# Side-chain preferences of a minibinder against SMYD2

The surface that this binder covers on the N-lysine methyltransferase SMYD2 is largely helical. A patch of leucine, methionine, histidine and tyrosine lies at one end, a polar stretch rich in hydroxyl groups occupies the middle, and a hydrophobic patch bordered by arginines lies beyond. The 94-residue minibinder spans it with its third and fourth helices.

Target sequence: MVRYARNVIEEFRRAKHYKSPSELLEICELSQEKMGSVFEDSNVYMLHMMYQAMGVCLYMQDWEGALRYGQKIIKPYSKHYPLYSLNVASMWLKLGRLYMGLEDKAAGAKALKKAIAIMEVAHGKDHPYISEIKQEIESH

Starting binder: SLIEKLIASILESFRNLSSSSPEKIEKELLKAADESAHESPEKQAVSIFNALFNVLGKIKDDEGISASEALDIINELMIEFALDLVEEEEEENQ

Predicted structure:
Amino acid sequence: MVRYARNVIEEFRRAKHYKSPSELLEICELSQEKMGSVFEDSNVYMLHMMYQAMGVCLYMQDWEGALRYGQKIIKPYSKHYPLYSLNVASMWLKLGRLYMGLEDKAAGAKALKKAIAIMEVAHGKDHPYISEIKQEIESH
Amino acid sequence: SLIEKLIASILESFRNLSSSSPEKIEKELLKAADESAHESPEKQAVSIFNALFNVLGKIKDDEGISASEALDIINELMIEFALDLVEEEEEENQ
């Protein structure tokens, strides 16, 4: 399975240059189904393909699809990466913005506050990017 | 090394900024790498990404880099580093 996972990641890197978004999403979904027979969702190869699928949905402006992938990713992402890591915070920020755009203001605010809480632990409350995100929340 | 590859990848992601910004980024990454040189590669990478987030915050208005743009690049780089780390571990076990 490891050799398959490495090969499909390399195939996907090349395919981004010549395949359509729907073809790219199919590669992500089929590879996750195959690898999921052996790997847990928190496996790095699984997380890579889930992240790529979310990215394709964002490019297609498929906001509901992007949210669905983001909701699937957040738990195994938090299990794989250290507590208070920036990539966990980034995923909460993405979820928060997707919820806001889909009119779920309560879930959006909750997710954005989680992103801020994570970043403040490592970087303090006065970090310029944290201030930027807080201003975004206040404007909603 | 994995850390040298990480730093090179970060600098490549920001190569098109103003002429002084890539040098500022490199300085802070190398400082973080030196200060964490006794740590595991995973912990050393965390220190480097934290330094990157901080230096990007300082230059954000001059370069027009939003929080979303910075975190997207960091997240992609962290995913690629996690793949590189797993691949190295698998090669060591062969």

All structures and outcomes here are computed, and none is confirmed by experiment. Each candidate is made from the best design so far, called the reference, and its edits carry forward only if it improves on that design.

## 1. M78P

Introduced into the starting design, M78P produces a large loss in predicted binding. Proline still touches target Asn87, as methionine does, but cannot donate a backbone hydrogen bond and probably destabilizes helix 4.

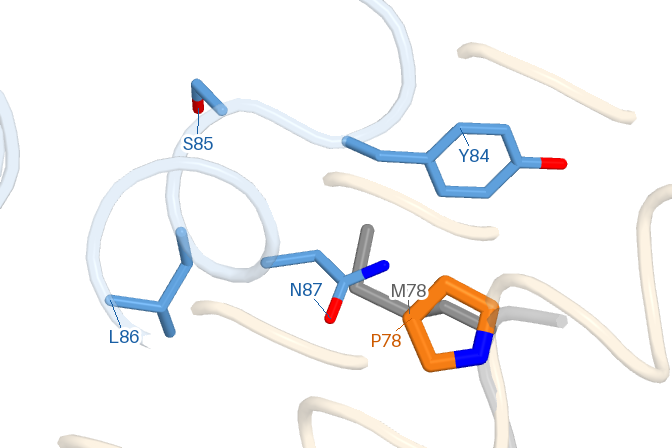
M78P beside target Leu86 and Asn87, with the old side chain gray, the new one orange and target residues blue. Throughout, dashed lines are the polar contacts of just the one model drawn; the description keeps to bonds found in a majority of the models.

## 2. E76P

Swap in E76P and the binder is predicted to bind much like the reference. Glutamate's packing against target Tyr51 nearly vanishes, suggesting that this contact matters little. Proline is tolerated better here than at binder position 78.

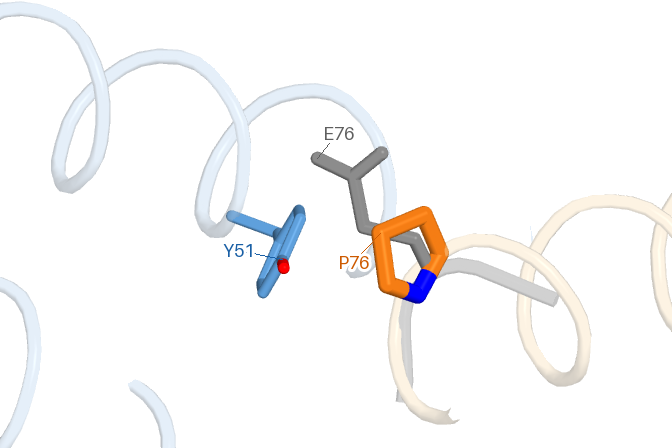
E76P beside target Tyr51.

## 3. N75P

The N75P variant is modelled to bind less tightly than the reference. Asparagine lies among target Tyr51, Asn87 and Ser90 and hydrogen-bonds to Tyr77. Proline bonds to Tyr77 only through its backbone and leaves Asn87, so lost polar contact and helix strain may both contribute.

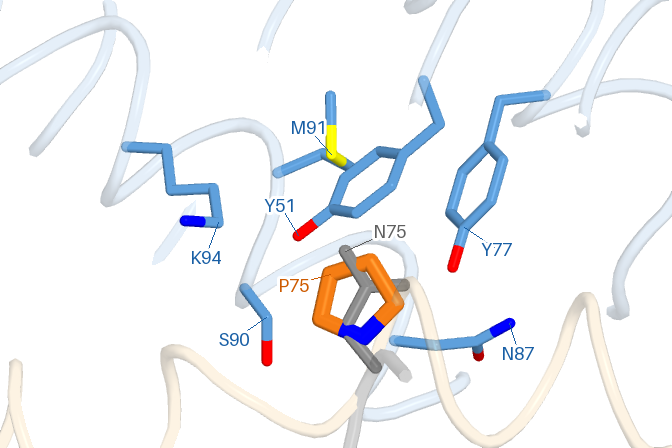
N75P among target Tyr51, Tyr77, Asn87 and Ser90.

## 4. F53P/E76Q/V86Q

With F53P/E76Q/V86Q in place, predicted engagement of the target is worse than with the reference. Both glutamines preserve the earlier packing. Pro53 loses phenylalanine's contact with target Met119, and neighbouring binder Asn54 loses its hydrogen bonds to target His123 and His127. A disturbed helix 3 is plausible, though no edit is isolated.

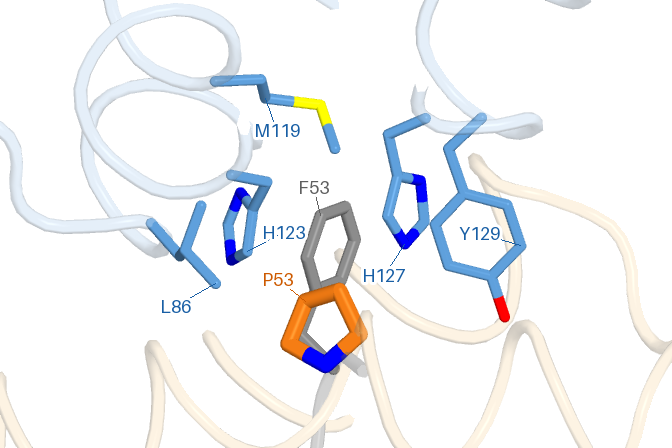
F53P among target Leu86, Met119, His123, His127 and Tyr129.

## 5. L56Y/A67K/L83M

Introduced into the reference, L56Y/A67K/L83M produces a predicted loss in binding. On the target, position 56 gives up Tyr129, position 67 gives up Glu132 and Ile133, and position 83 exchanges His48 for Arg6. Any of these longer side chains may fit less well.

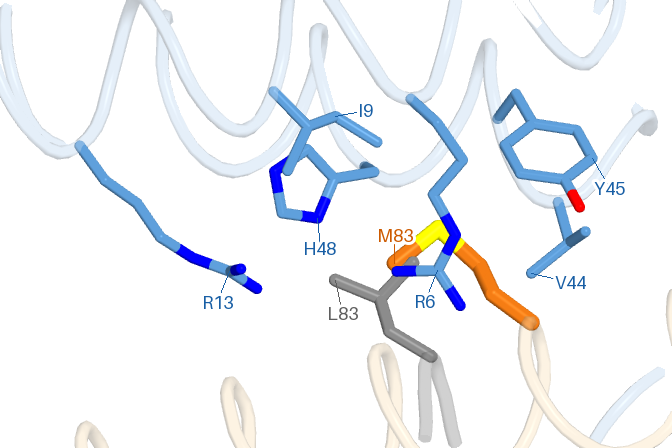
L83M among target Arg6, Ile9, Val44, Tyr45 and His48.

## 6. I65L

Swap in I65L and expected binding stays about level with the reference. This loop residue hydrogen-bonds to target Tyr129 through its backbone, which leucine does as readily as isoleucine.

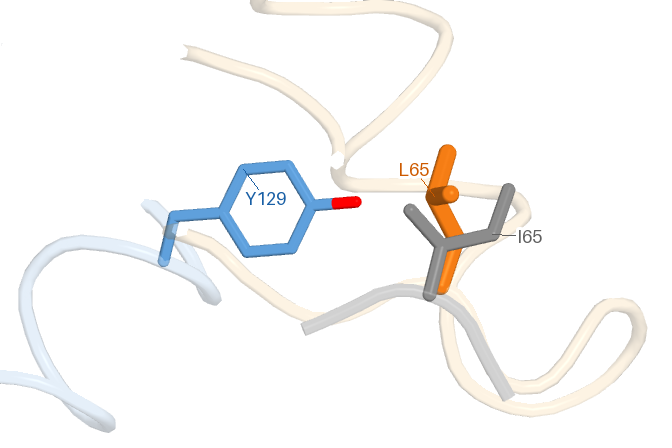
I65L beside target Tyr129.

## 7. S66E/I74D/E87S

The S66E/I74D/E87S variant is predicted to bind far less tightly than the reference. Position 66 remains marginal, while Ser87 keeps a backbone bond to target Arg6 but loses the packing. Asp74 abandons isoleucine's contact with target Leu86, and placing a charge near that hydrophobic residue may be part of the cost.

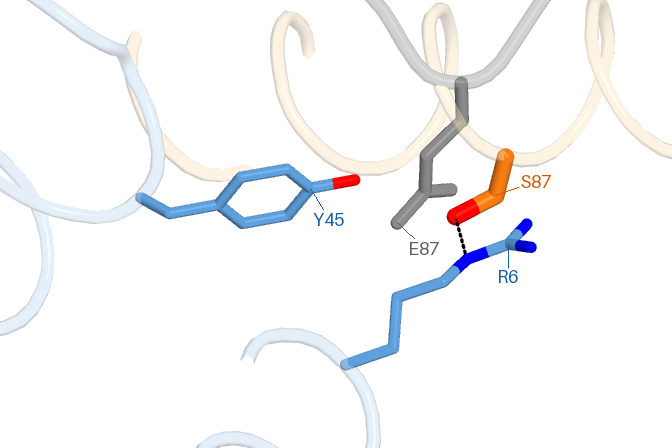
E87S beside target Arg6 and Tyr45.

## 8. E39K/D72T/N75Q

With E39K/D72T/N75Q in place, the target is predicted to be engaged better, and this candidate becomes the reference. Position 39 has no stable target contact before or after, and Thr72 replaces a salt bridge to target Lys94 with packing.

Gln75 keeps the hydrogen bond to target Tyr77 and adds others to Asn87, Ser90 and Lys94. Its extra methylene probably lets the amide reach further into the polar centre, although the gain belongs to the edits together.

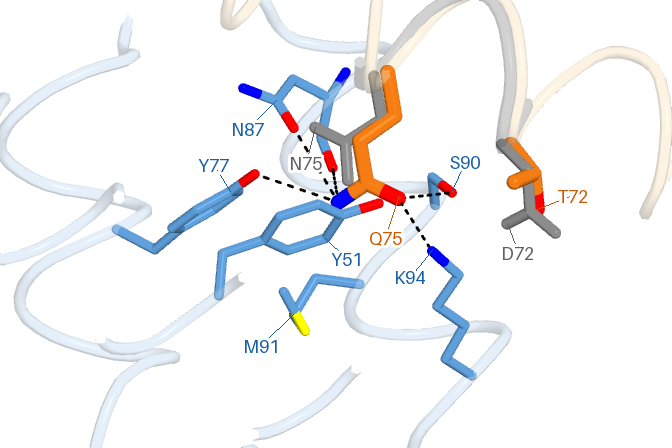
N75Q and D72T among target Tyr77, Asn87, Ser90 and Lys94.

## 9. E91F

Introduced into the new reference, E91F produces essentially no change in predicted binding. Phenylalanine finds no steady partner, and glutamate's salt bridge to target Arg6 appears dispensable.

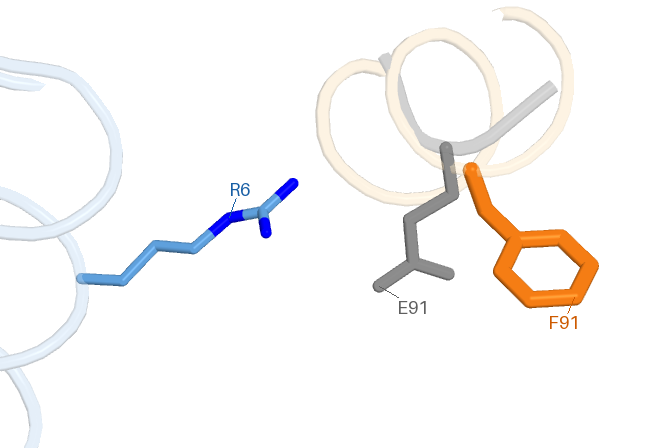
E91F near target Arg6.

## 10. F49Y/A70I/I74V

Swap in F49Y/A70I/I74V and the result is a weaker predicted binder. Position 49 still only grazes target Leu86, while positions 70 and 74 keep their respective target partners, Tyr129 and Leu86. Binder Leu56 loses contact with Tyr129, perhaps crowded by the larger Ile70, but the contacts single out no cause.

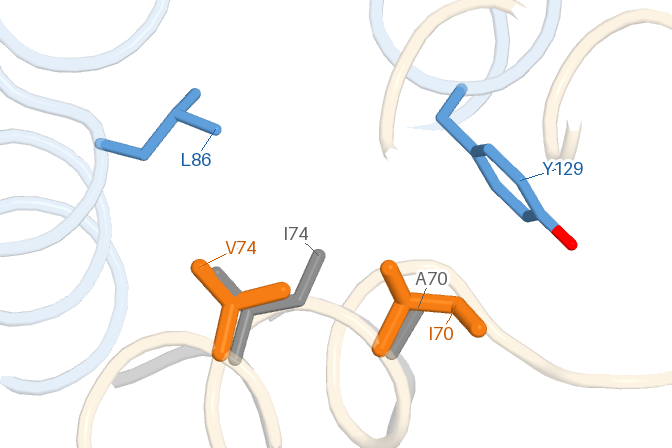
I74V and A70I beside target Leu86 and Tyr129.

## 11. I79D

The I79D variant is computed to bind more tightly than the reference and replaces it. Isoleucine rests against target Tyr51, whereas aspartate hydrogen-bonds to target Tyr77, Tyr81 and Asn87. Binder Ala82 also comes into contact with Tyr81. These hydroxyl and amide donors apparently suit a carboxylate better than a hydrocarbon, and here a single edit accounts for the gain.

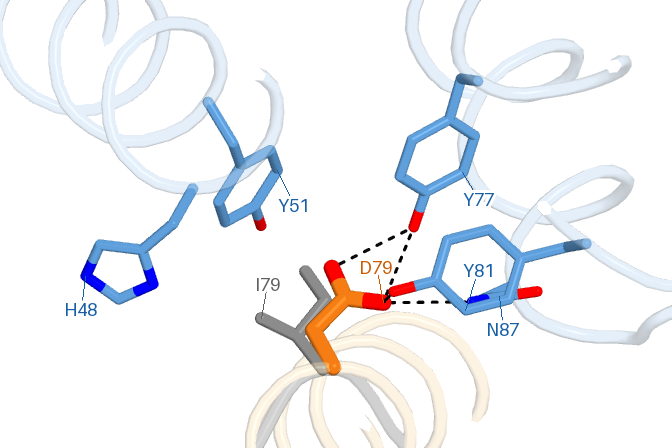
I79D among target Tyr51, Tyr77, Tyr81 and Asn87.

## 12. K60S

With K60S in place, modelled engagement is about as good as with the new reference. Serine retains target Tyr129 but loses Pro128 and the salt bridge to Glu132. Such ion pairs often contribute little when water competes for both charges.

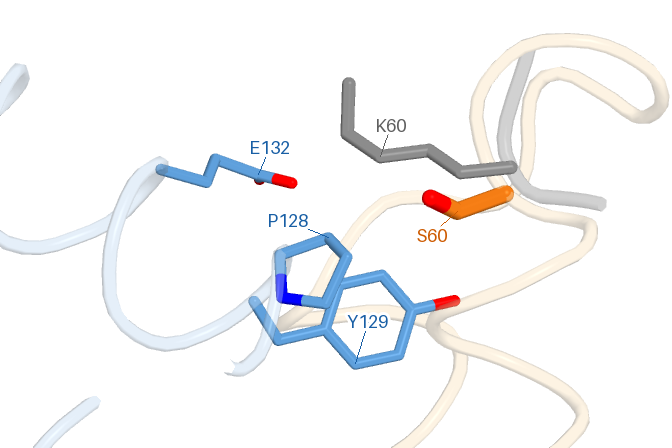
K60S beside target Pro128, Tyr129 and Glu132.

## 13. L83Y

Introduced into the reference, L83Y produces a large predicted loss in binding. Tyrosine keeps leucine's contacts with target Val44, Tyr45 and His48 and even adds hydrogen bonds, while binder Glu90 loses its bonds to target Arg6 and Tyr45. The ring may be too bulky, shifting the end of helix 4.

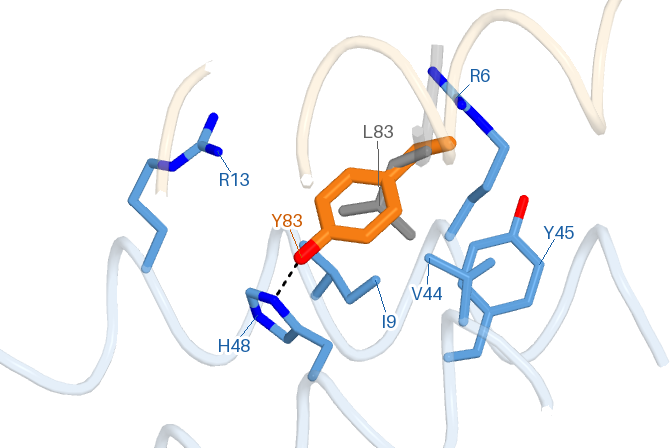
L83Y among target Arg6, Val44, Tyr45 and His48.

## 14. S66K/E90Q/E91P

Swap in S66K/E90Q/E91P and predicted binding remains close to the reference. Position 66 stays peripheral, and neither Gln90 nor Pro91 holds a target contact. Glu90's links to target Val2, Arg6 and Tyr45 therefore seem expendable, so their disruption alone is unlikely to explain the L83Y result.

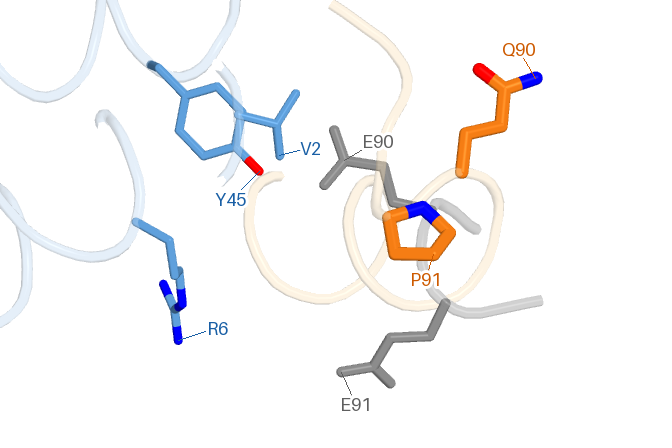
E90Q and E91P near target Val2, Arg6 and Tyr45.

## 15. N50R/A67L/D79G

The N50R/A67L/D79G variant is expected to bind much less tightly than the reference. Arg50 adds contact with target Ala122, and Leu67 trades target Glu132 for Leu93. Gly79 forfeits all of aspartate's hydrogen bonds to the target and favors helices poorly, making it a likely, though unproven, contributor.

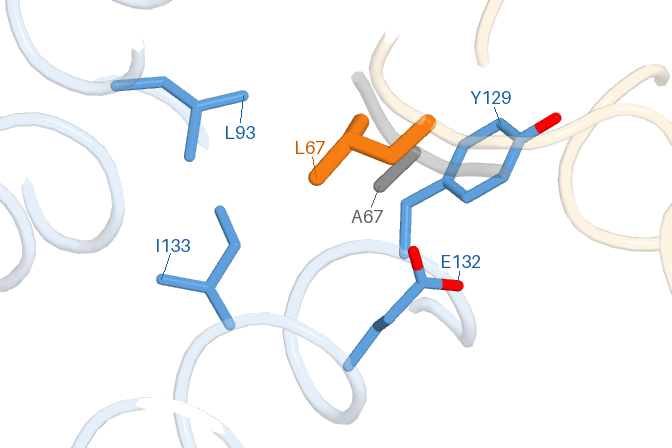
A67L among target Leu93, Tyr129, Glu132 and Ile133.

## 16. F53Y/E76K/E87L

With F53Y/E76K/E87L in place, predicted engagement is far worse than with the reference. Tyr53 keeps phenylalanine's partners, Lys76 loses target Tyr51, and Leu87 adds target Tyr45. These contacts do not readily explain so large a loss. Burying a hydroxyl, or removing acidic groups near the target's arginines, could be costly.

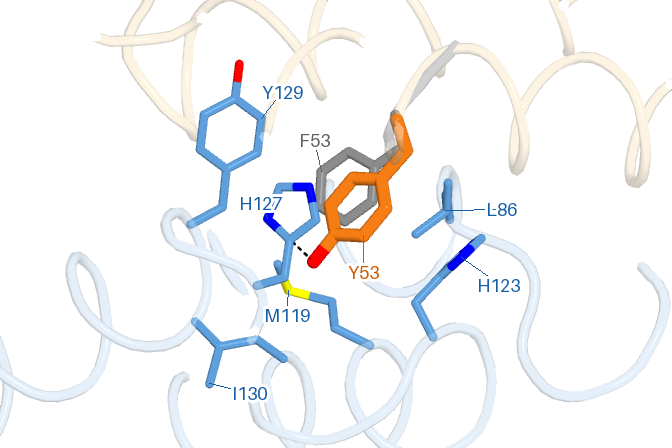
F53Y among target Leu86, Met119, His123, His127 and Tyr129.

## 17. F49K/A82L/E90D

Introduced into the reference, F49K/A82L/E90D produces a loss in computed binding. Lys49 moves closer to target Leu86, position 82 switches from target Tyr81 to Val44, and Asp90 keeps only the salt bridge to target Arg6. Binder Met78 also loses target Leu86 and Asn87, suggesting a poorer fit at the centre.

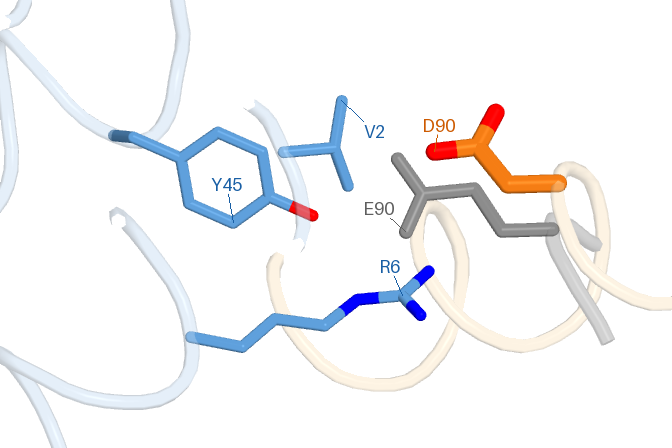
E90D beside target Val2, Arg6 and Tyr45.

## The final design and the target's preferences

The best design is candidate 11, which carries E39K/D72T/N75Q/I79D. It is predicted to bind far better than the start, with a confidently modelled interface.

Final binder: SLIEKLIASILESFRNLSSSSPEKIEKELLKAADESAHKSPEKQAVSIFNALFNVLGKIKDDEGISASEALTIIQELMDEFALDLVEEEEEENQ

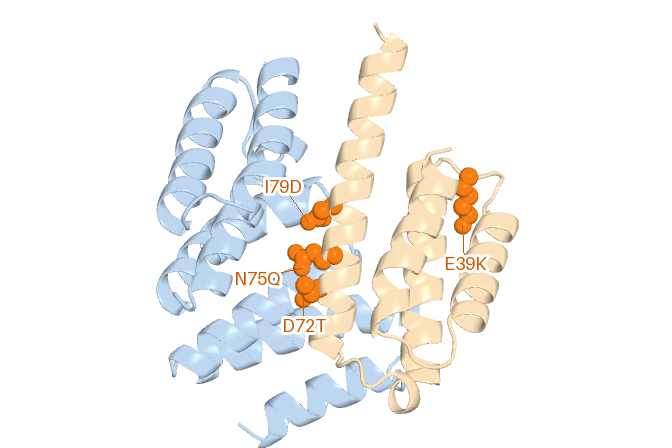
The final complex, with the target pale blue, the binder pale orange and side chains that differ from the start as orange spheres.

The predictions favor a hydrogen-bonding centre flanked by hydrophobic packing. The clearest preference is for aspartate at binder position 79, facing target Tyr77, Tyr81 and Asn87. Binder Gln75 extends this network to target Ser90 and Lys94, although its benefit is seen only alongside E39K and D72T.

On one flank, the favored binder keeps Phe53 against the patch around target Met119, Ile74 against target Leu86, and small alanines at 67 and 70 beside target Tyr129; the evidence for these comes from combined edits. On the other, binder Leu83 suits target Val44, Tyr45 and His48 much better than tyrosine does.

Binder positions 60, 65, 66, 76, 90 and 91 each tolerate at least one substitution. The predictions disfavor proline at 75 or 78 and tyrosine at 83, and, less certainly, larger residues at 67, a charge at 74 or glycine at 79.